The target was a DUF5615 domain-containing protein.

Target sequence: MRFLVDECTGSKVARWLRDRGYEVFSVYDEARGISDDEVLEKALNENWILITNDKDFGDKVFREGSSHRGIVFLRLENERATNKINKLQLLLENYADRLPEQFVVVTENKVRFASP

Starting binder sequence: GLLEAYGKLLNIIEELGVLLERLSPPKAKMVRMAFSFIKDIAEEIESGDDNEEELMREIDDLFDLLEKVLAEQ

Predicted starting complex, target first:
Amino acid sequence: MRFLVDECTGSKVARWLRDRGYEVFSVYDEARGISDDEVLEKALNENWILITNDKDFGDKVFREGSSHRGIVFLRLENERATNKINKLQLLLENYADRLPEQFVVVTENKVRFASP
Amino acid sequence: GLLEAYGKLLNIIEELGVLLERLSPPKAKMVRMAFSFIKDIAEEIESGDDNEEELMREIDDLFDLLEKVLAEQ
């Protein structure tokens, strides 16, 4: 699986995913300052699963029904990198096969899948 | 309370469901995704073992998103 890690989600998350053997594009490290639309287009065209914790970005994608190859929306009260990593580890351990093409919401307590 | 918030969510998704065939493909996709979330929420309410405060927040957020879509129609 290939992950595109949004700018606000951060380079520590991207590094952790790479250390687990995933292919990763980090917006913070590699394309800082590109727009939400550019991020979505890159993820769609190059077949990345997008990871973001930006509420406005995630809400926009959901509300507009935007095309994607999978989205993991982190809605966490604790936004420290260690908590993001802990939740991503649990997600990958339990649901990795379900992430492609799905809109996935991760909170402190649960994972939700939106199937069109 | 929780049941009141859930009831409001059901009312708005029913309105959007009536419009489903008239919605653009992206908006129809969004409505179908919302149905998926509502099904999960209903199961958690019936089970009674989830964080009610978090469920309320999720319901309110979903209602607000659906309300914006309905207003655009």

All structures and effects on binding reported here were computed rather than measured.

## Design 1: I41D

The predicted effect of I41D on binding was strongly detrimental relative to the starting binder, which remained the template for further edits. Ile41, in binder helix 2, had only grazed target Arg112, and the variant could not be placed reliably on the target. Although aspartate can pair with arginine, it may have disrupted nonpolar packing or crowded nearby binder acids.

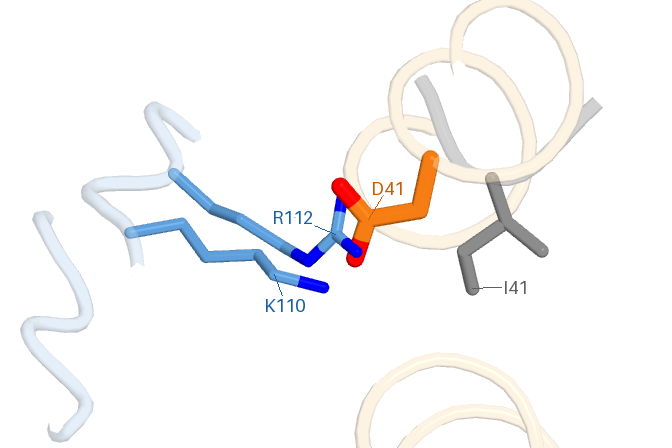
I41D overlaid on the template's pose, with the old side chain in gray, the new one in orange, and target Lys110 and Arg112 in blue. In every panel, a dashed line is a polar contact in that particular model; some don't hold up in repeat predictions, and the text doesn't count them.

## Design 2: F37L

In terms of predicted binding, F37L left the binder on par with the template and was not adopted. Phe37 of helix 2 had packed against target Phe62, Val105, Arg112, Phe113 and Ala114. The smaller leucine gave up Val105 and Phe113 but kept the rest, suggesting that an aromatic ring was dispensable.

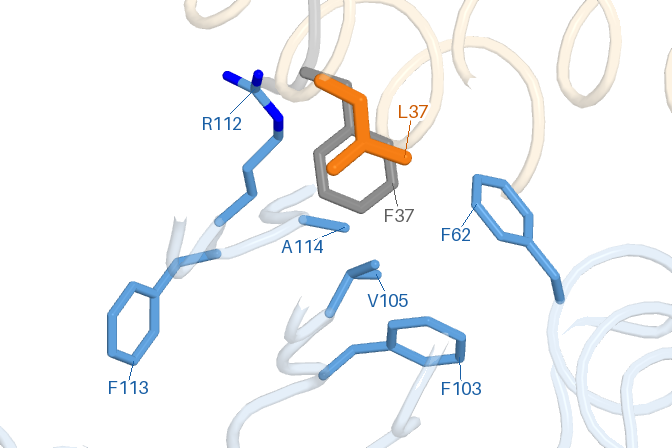
F37L with target Phe62, Phe103, Val105, Arg112, Phe113 and Ala114.

## Design 3: M33L and F37M

The binder was changed by M33L and F37M, and a severe impairment of binding was predicted. In helix 2, Met33 had lain against target Phe62, Ala114 and Pro116, sharing this nonpolar patch with Phe37. No dependable binding mode emerged. Both replacements were hydrophobic, so shape probably mattered, although neither edit was isolated. The template was kept.

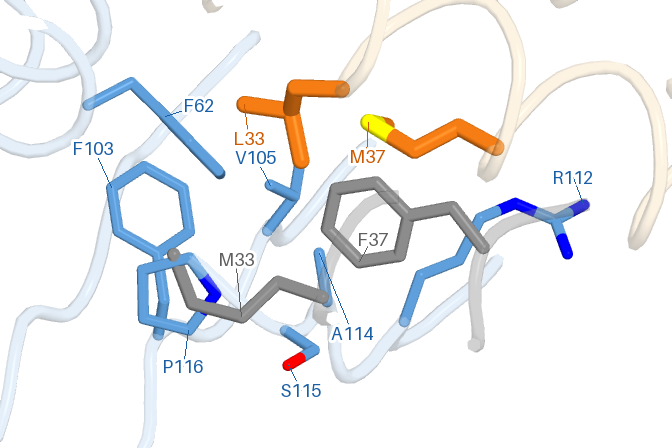
M33L and F37M with target Phe62, Val105, Arg112, Ala114 and Pro116.

## Design 4: E44Y

With E44Y in place, the target was predicted to be engaged far worse than by the template, which was retained. Glu44 of helix 2 had formed salt bridges with target Lys110 and Arg112, whereas the tyrosine variant had no well-defined bound position. A bulky, neutral ring presumably could not replace an acid beside these positive charges.

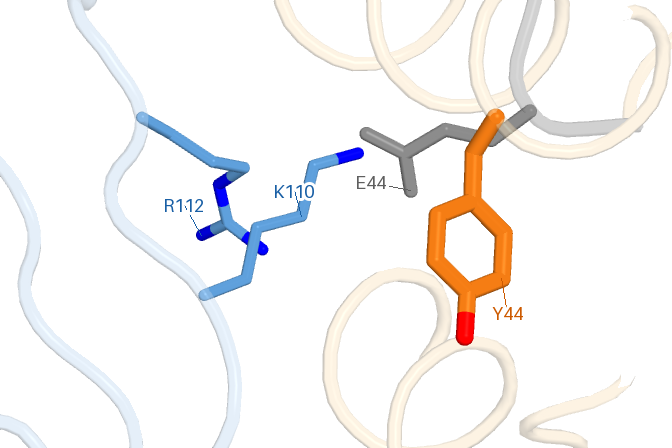
E44Y with target Lys110 and Arg112.

## Design 5: E44A and E58R

With E44A and E58R, the binder ranked far below the template in predicted binding, and both edits were dropped. Like Glu44, Glu58 in helix 3 had paired with target Lys110 and Arg112. The variant's placement was uncertain. Removing one acid and reversing the other's charge likely turned attraction into repulsion.

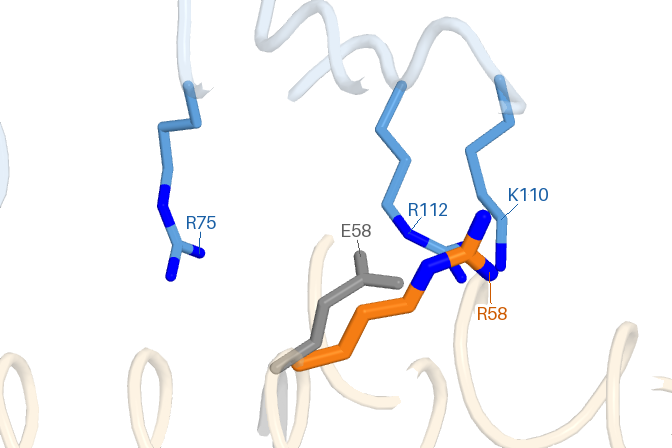
E58R overlaid on the template's pose, with target Arg75, Lys110 and Arg112.

## Design 6: N51R

Once the binder acquired N51R, the complex was predicted to be much less stable, so the template stood. Asn51, in the loop between helices 2 and 3, had only brushed target Asn109, and the variant yielded no reliable complex. That light contact did not explain the loss, but arginine may have distorted the loop or been repelled by target Lys110.

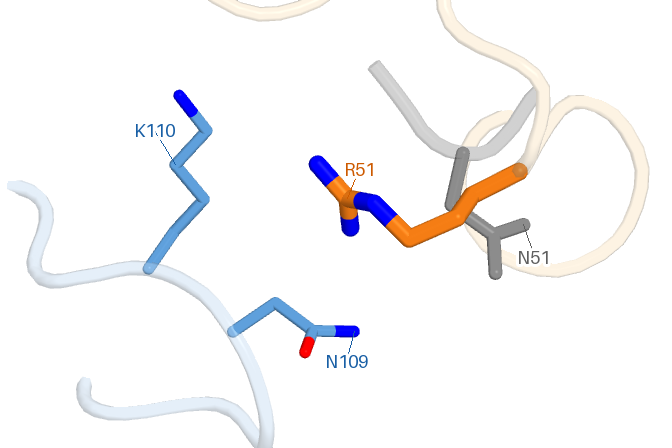
N51R with target Asn109 and Lys110.

## Design 7: M30G and L65I

The predicted effect of M30G and L65I on binding was favorable, and this design became the template. Met30 of helix 2 had packed against target Phe62 and Arg63, whereas glycine only skimmed Val61 and Phe62. In helix 3, Ile65 kept leucine's contact with target Phe62 and exchanged Asp59 for Gly58 and Arg63. Binder Phe37 also reached target Phe103. The helices may have settled more closely around Phe62, but neither edit could be credited alone.

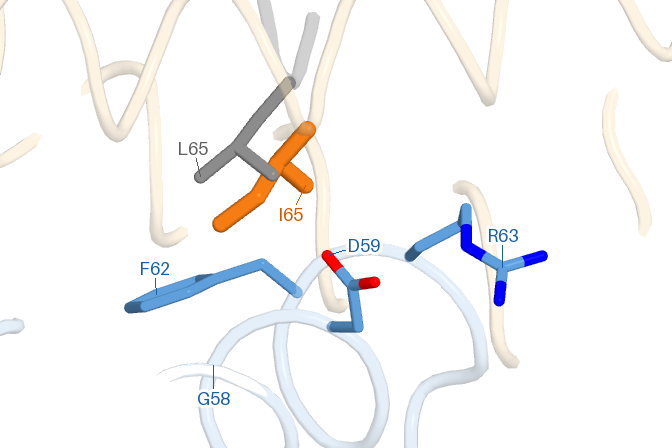
L65I with target Gly58, Asp59, Phe62 and Arg63.

## Design 8: K27D and E44D

In terms of predicted binding, K27D and E44D made the binder inferior to the template and were not kept. Lys27 of helix 2 had lightly touched target Phe62 and Arg63, while aspartate made no lasting contact. Asp44 preserved the salt bridges to target Lys110 and Arg112 but no longer packed against Lys110. Binder Pro26 also lost target Gly65. Either shortened side chain could have been responsible.

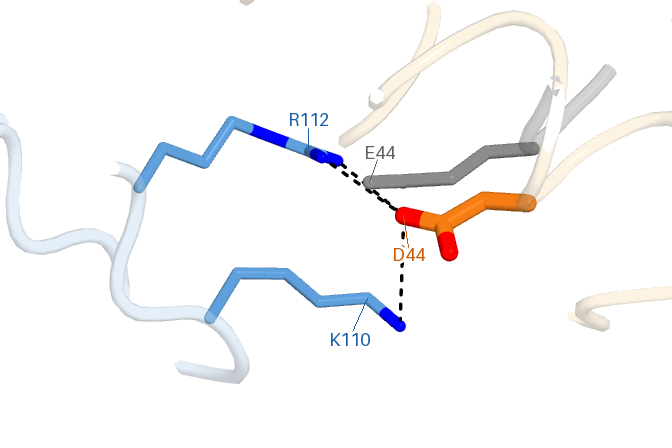
E44D with target Lys110 and Arg112.

## Design 9: K27Q, I65R and K68Y

The binder was changed by K27Q, I65R and K68Y, and a large impairment of binding was predicted, leaving the template in place. No credible bound arrangement was found. Lys27 had been peripheral, but in helix 3 Ile65 had packed against target Phe62 and Arg63, and Lys68 had paired with target Asp59. Introducing a positive charge beside target Arg63 and removing that salt bridge were both plausible causes.

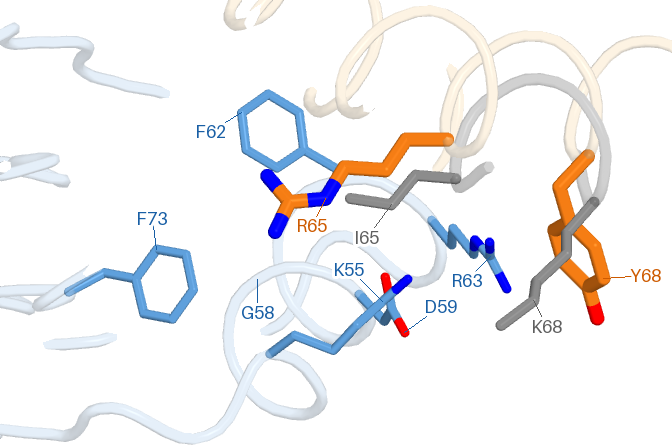
I65R and K68Y with target Gly58, Asp59, Phe62 and Arg63.

## Design 10: S36Q and F63R

With S36Q and F63R in place, the target was predicted to be engaged far better, and this design became the template. In helix 2, Gln36 kept serine's hydrogen bond to the backbone of target Ser115, while its longer side chain packed against Ala114 instead of Ser115. Binder position 63, in helix 3, had no persistent target contact as either phenylalanine or arginine, so any contribution was presumably indirect. The modest contact changes did not fully explain the gain.

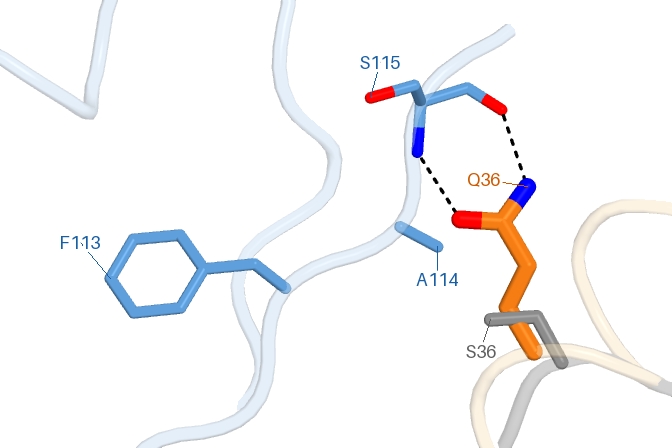
S36Q with target Phe113, Ala114 and Ser115.

## Design 11: G30V

With G30V, the binder ranked alongside the template in predicted binding, and glycine was retained. Valine packed against target Phe62 and Arg63, where glycine had made only glancing contact. However, binder Lys68 lost its salt bridge to target Asp59 and approached the like-charged target Arg63, which may have offset the added packing.

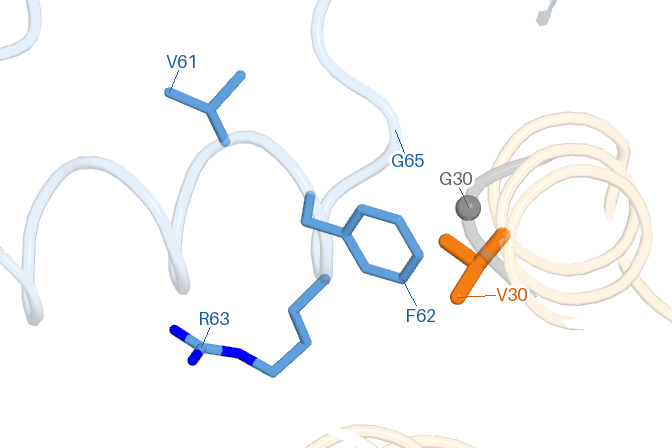
G30V with target Val61, Phe62, Arg63 and Gly65.

## Design 12: F37L

When the current template acquired F37L, the complex was predicted to be more stable, and the edit was carried forward. Leucine gave up target Phe103 and Phe113 but held Phe62, Arg112, Ala114 and, this time, Val105. Binder Ala34 now packed against target Phe62, and binder Ile41 against Arg112. The smaller side chain may have let its neighbors move closer. Its neutral result in design 2 indicated that the benefit depended on the intervening edits.

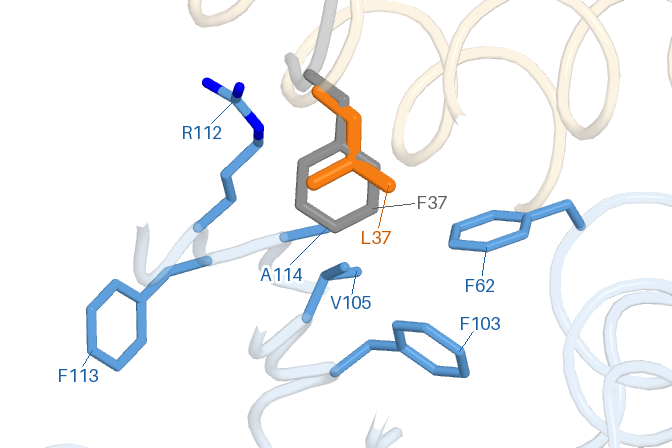
F37L with target Phe62, Phe103, Val105, Arg112, Phe113 and Ala114.

## Design 13: P26K and E72A

The predicted effect of P26K and E72A on binding was detrimental, and the template was unchanged. In helix 2, Lys26 packed against target Gly65, which proline had only grazed, but binder Lys29 lost its hydrogen bond to that residue's backbone. Near the end of helix 3, alanine removed the salt bridge between Glu72 and target Arg63. These polar losses probably outweighed the new packing.

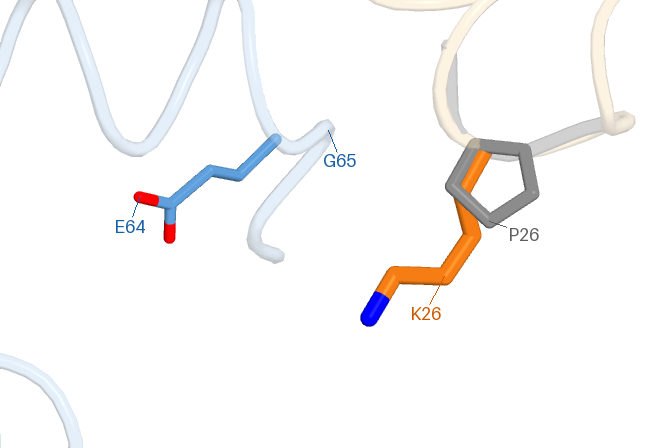
P26K with target Glu64 and Gly65.

## Design 14: A34S, E44D and L55M

In terms of predicted binding, A34S, E44D and L55M made the binder superior, and this design became the template. Ser34 of helix 2 packed against target Phe62 as alanine had, and Met55 of helix 3, like leucine, only brushed target Arg112. Asp44 paired with both target Lys110 and Arg112, whereas glutamate in the preceding template had paired only with Arg112. In the binder loop, Asp49 gained a salt bridge to target Lys110 and Asn51 a hydrogen bond to Asn109. This polar network may explain the gain, although E44D had also accompanied a decline in design 8.

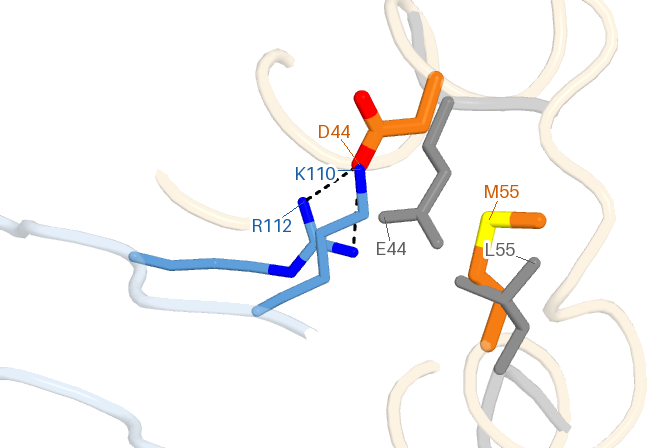
E44D and L55M with target Lys110 and Arg112.

## Design 15: S34F and N51H

The binder was changed by S34F and N51H, and a marked impairment of binding was predicted, so neither was kept. Phe34 still packed against target Phe62, and His51 against Asn109, but asparagine's hydrogen bond disappeared. Binder Lys29 also lost target Gly65, and binder Asp40 lost its packing against Arg112. The bulkier side chains may have shifted helix 2 and the loop.

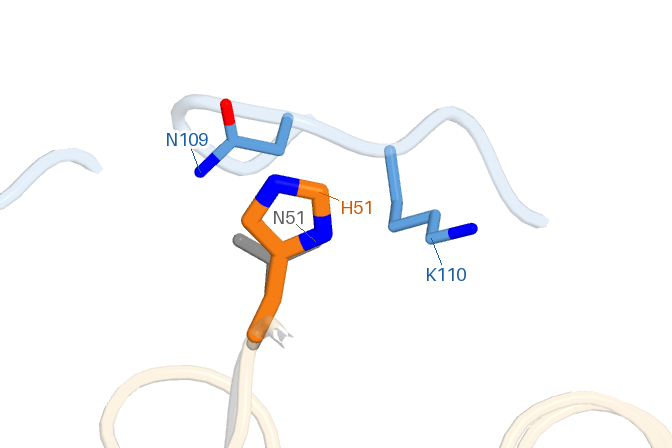
N51H with target Asn109 and Lys110.

## Design 16: P26K, G30A and N51P

With P26K, G30A and N51P in place, the target was predicted to be engaged far worse, and the template was retained. Lys26 remained as peripheral as proline, and Ala30 added packing against target Phe62. Pro51 could not donate asparagine's hydrogen bond and scarcely reached target Asn109. Binder Lys29 again lost target Gly65. Every replacement of Asn51 had accompanied a large decline, implicating that position, although only N51R was tested alone.

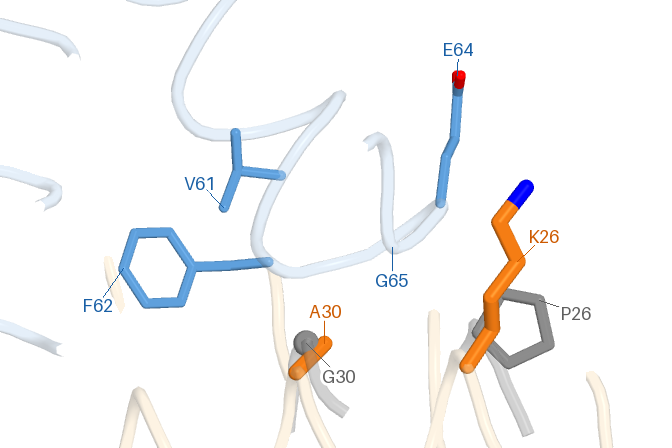
P26K and G30A with target Val61, Phe62, Glu64 and Gly65.

## Design 17: Q36E and E54Y

With Q36E and E54Y, the binder ranked below the template in predicted binding, and both edits were discarded. Glu36 kept the hydrogen bond to the backbone of target Ser115 but lost the packing against Ala114. Glu54 of helix 3 had hydrogen-bonded to target Thr107, Asn109 and the Glu108 backbone, whereas tyrosine merely rested against Glu77 and Glu108. New contacts from binder Asp49 and Asp50 apparently did not compensate.

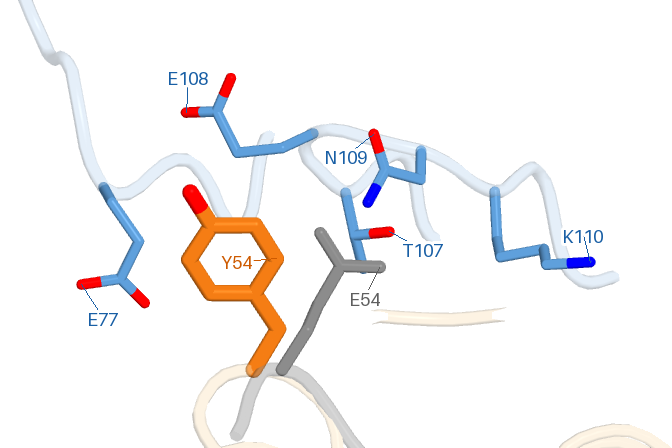
E54Y with target Glu77, Thr107, Glu108, Asn109 and Lys110.

## Design 18: D44K and E54Y

Once the binder acquired D44K and E54Y, the complex was predicted to be far less stable, and the template stood. The variant could not be positioned with confidence. Besides removing the carboxylate that had held the target loop at Thr107 to Asn109, the edits put lysine where Asp44 had paired with target Lys110 and Arg112. Charge repulsion probably accounted for the steeper decline than in design 17.

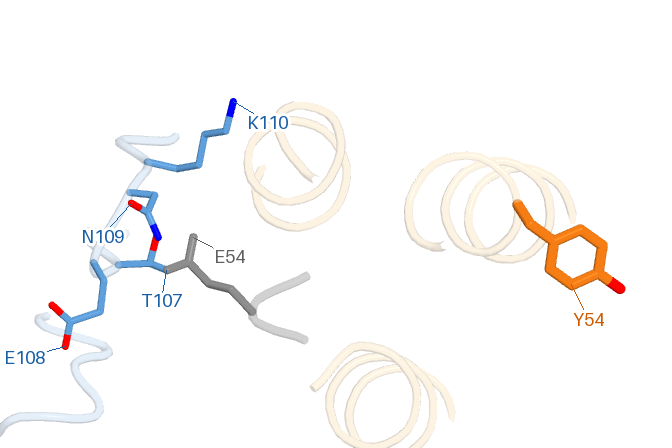
E54Y overlaid on the template's pose, with target Thr107, Glu108, Asn109 and Lys110.

## Design 19: Q36F and E72N

The predicted effect of Q36F and E72N on binding was strongly detrimental, and neither was adopted. Phe36 packed against target Ala114, Ser115 and Pro116 but could not make glutamine's hydrogen bond. It may also have displaced binder Met33, which lost target Val61, Ser115 and Pro116. Neutral Asn72 gave up the salt bridge to target Arg63, so the loss could not be assigned to one edit.

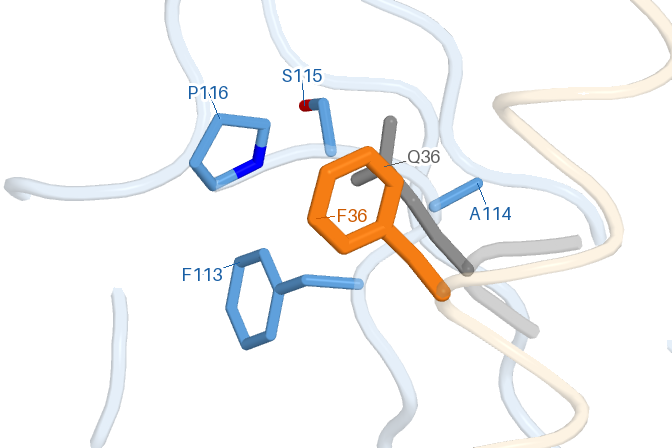
Q36F with target Phe113, Ala114, Ser115 and Pro116.

## Final design and target preferences

Design 14 was the best overall, with a confidently modelled interface and far better predicted binding than the starting binder. It carried M30G, A34S, S36Q, F37L, E44D, L55M, F63R and L65I.

Final binder sequence: GLLEAYGKLLNIIEELGVLLERLSPPKAKGVRMSFQLIKDIAEDIESGDDNEEEMMREIDDLRDILEKVLAEQ

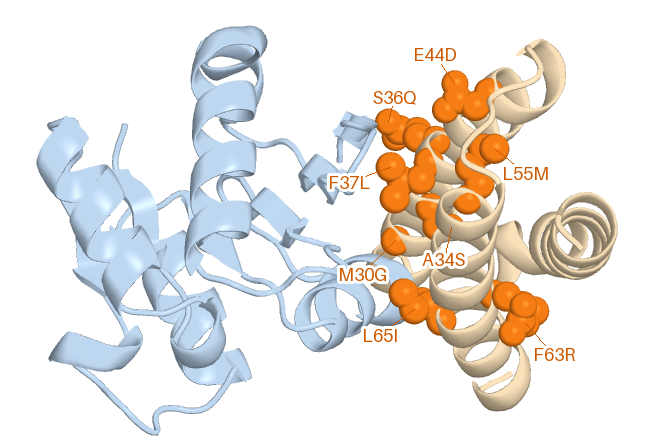
The final complex, with the target in pale blue, the binder in pale orange, and side chains that differ from the start as orange spheres.

The predictions favored a close-fitting hydrophobic center around target Phe62 and Ala114, supplied by binder Met33, Leu37 and Ile65, with nonpolar Ile41 alongside. Small side chains suited binder positions 30 and 34, and extra bulk there brought no predicted gain.

Around this center, the predictions favored complementary charges. Binder Asp40, Asp49, Glu58 and an acid at position 44 served target Lys110 and Arg112. Along helix 3, binder Arg57 paired with target Glu77, Asp61 with Lys55 and Arg75, Lys68 with Asp59, and Glu72 with Arg63. Hydrogen bonds secured the edges, from binder Lys29 to the target Gly65 backbone, Gln36 to the Ser115 backbone, and Asn51 and Glu54 to the loop around Asn109.

The predictions argued against removing or reversing the acids facing target Lys110 and Arg112, placing a charge at binder position 41 or 65, replacing Asn51, and trading the hydrogen bonds at positions 36 and 54 for aromatic packing. Several of these preferences rested on combined edits, and the value of conservative changes such as F37L depended on the surrounding sequence.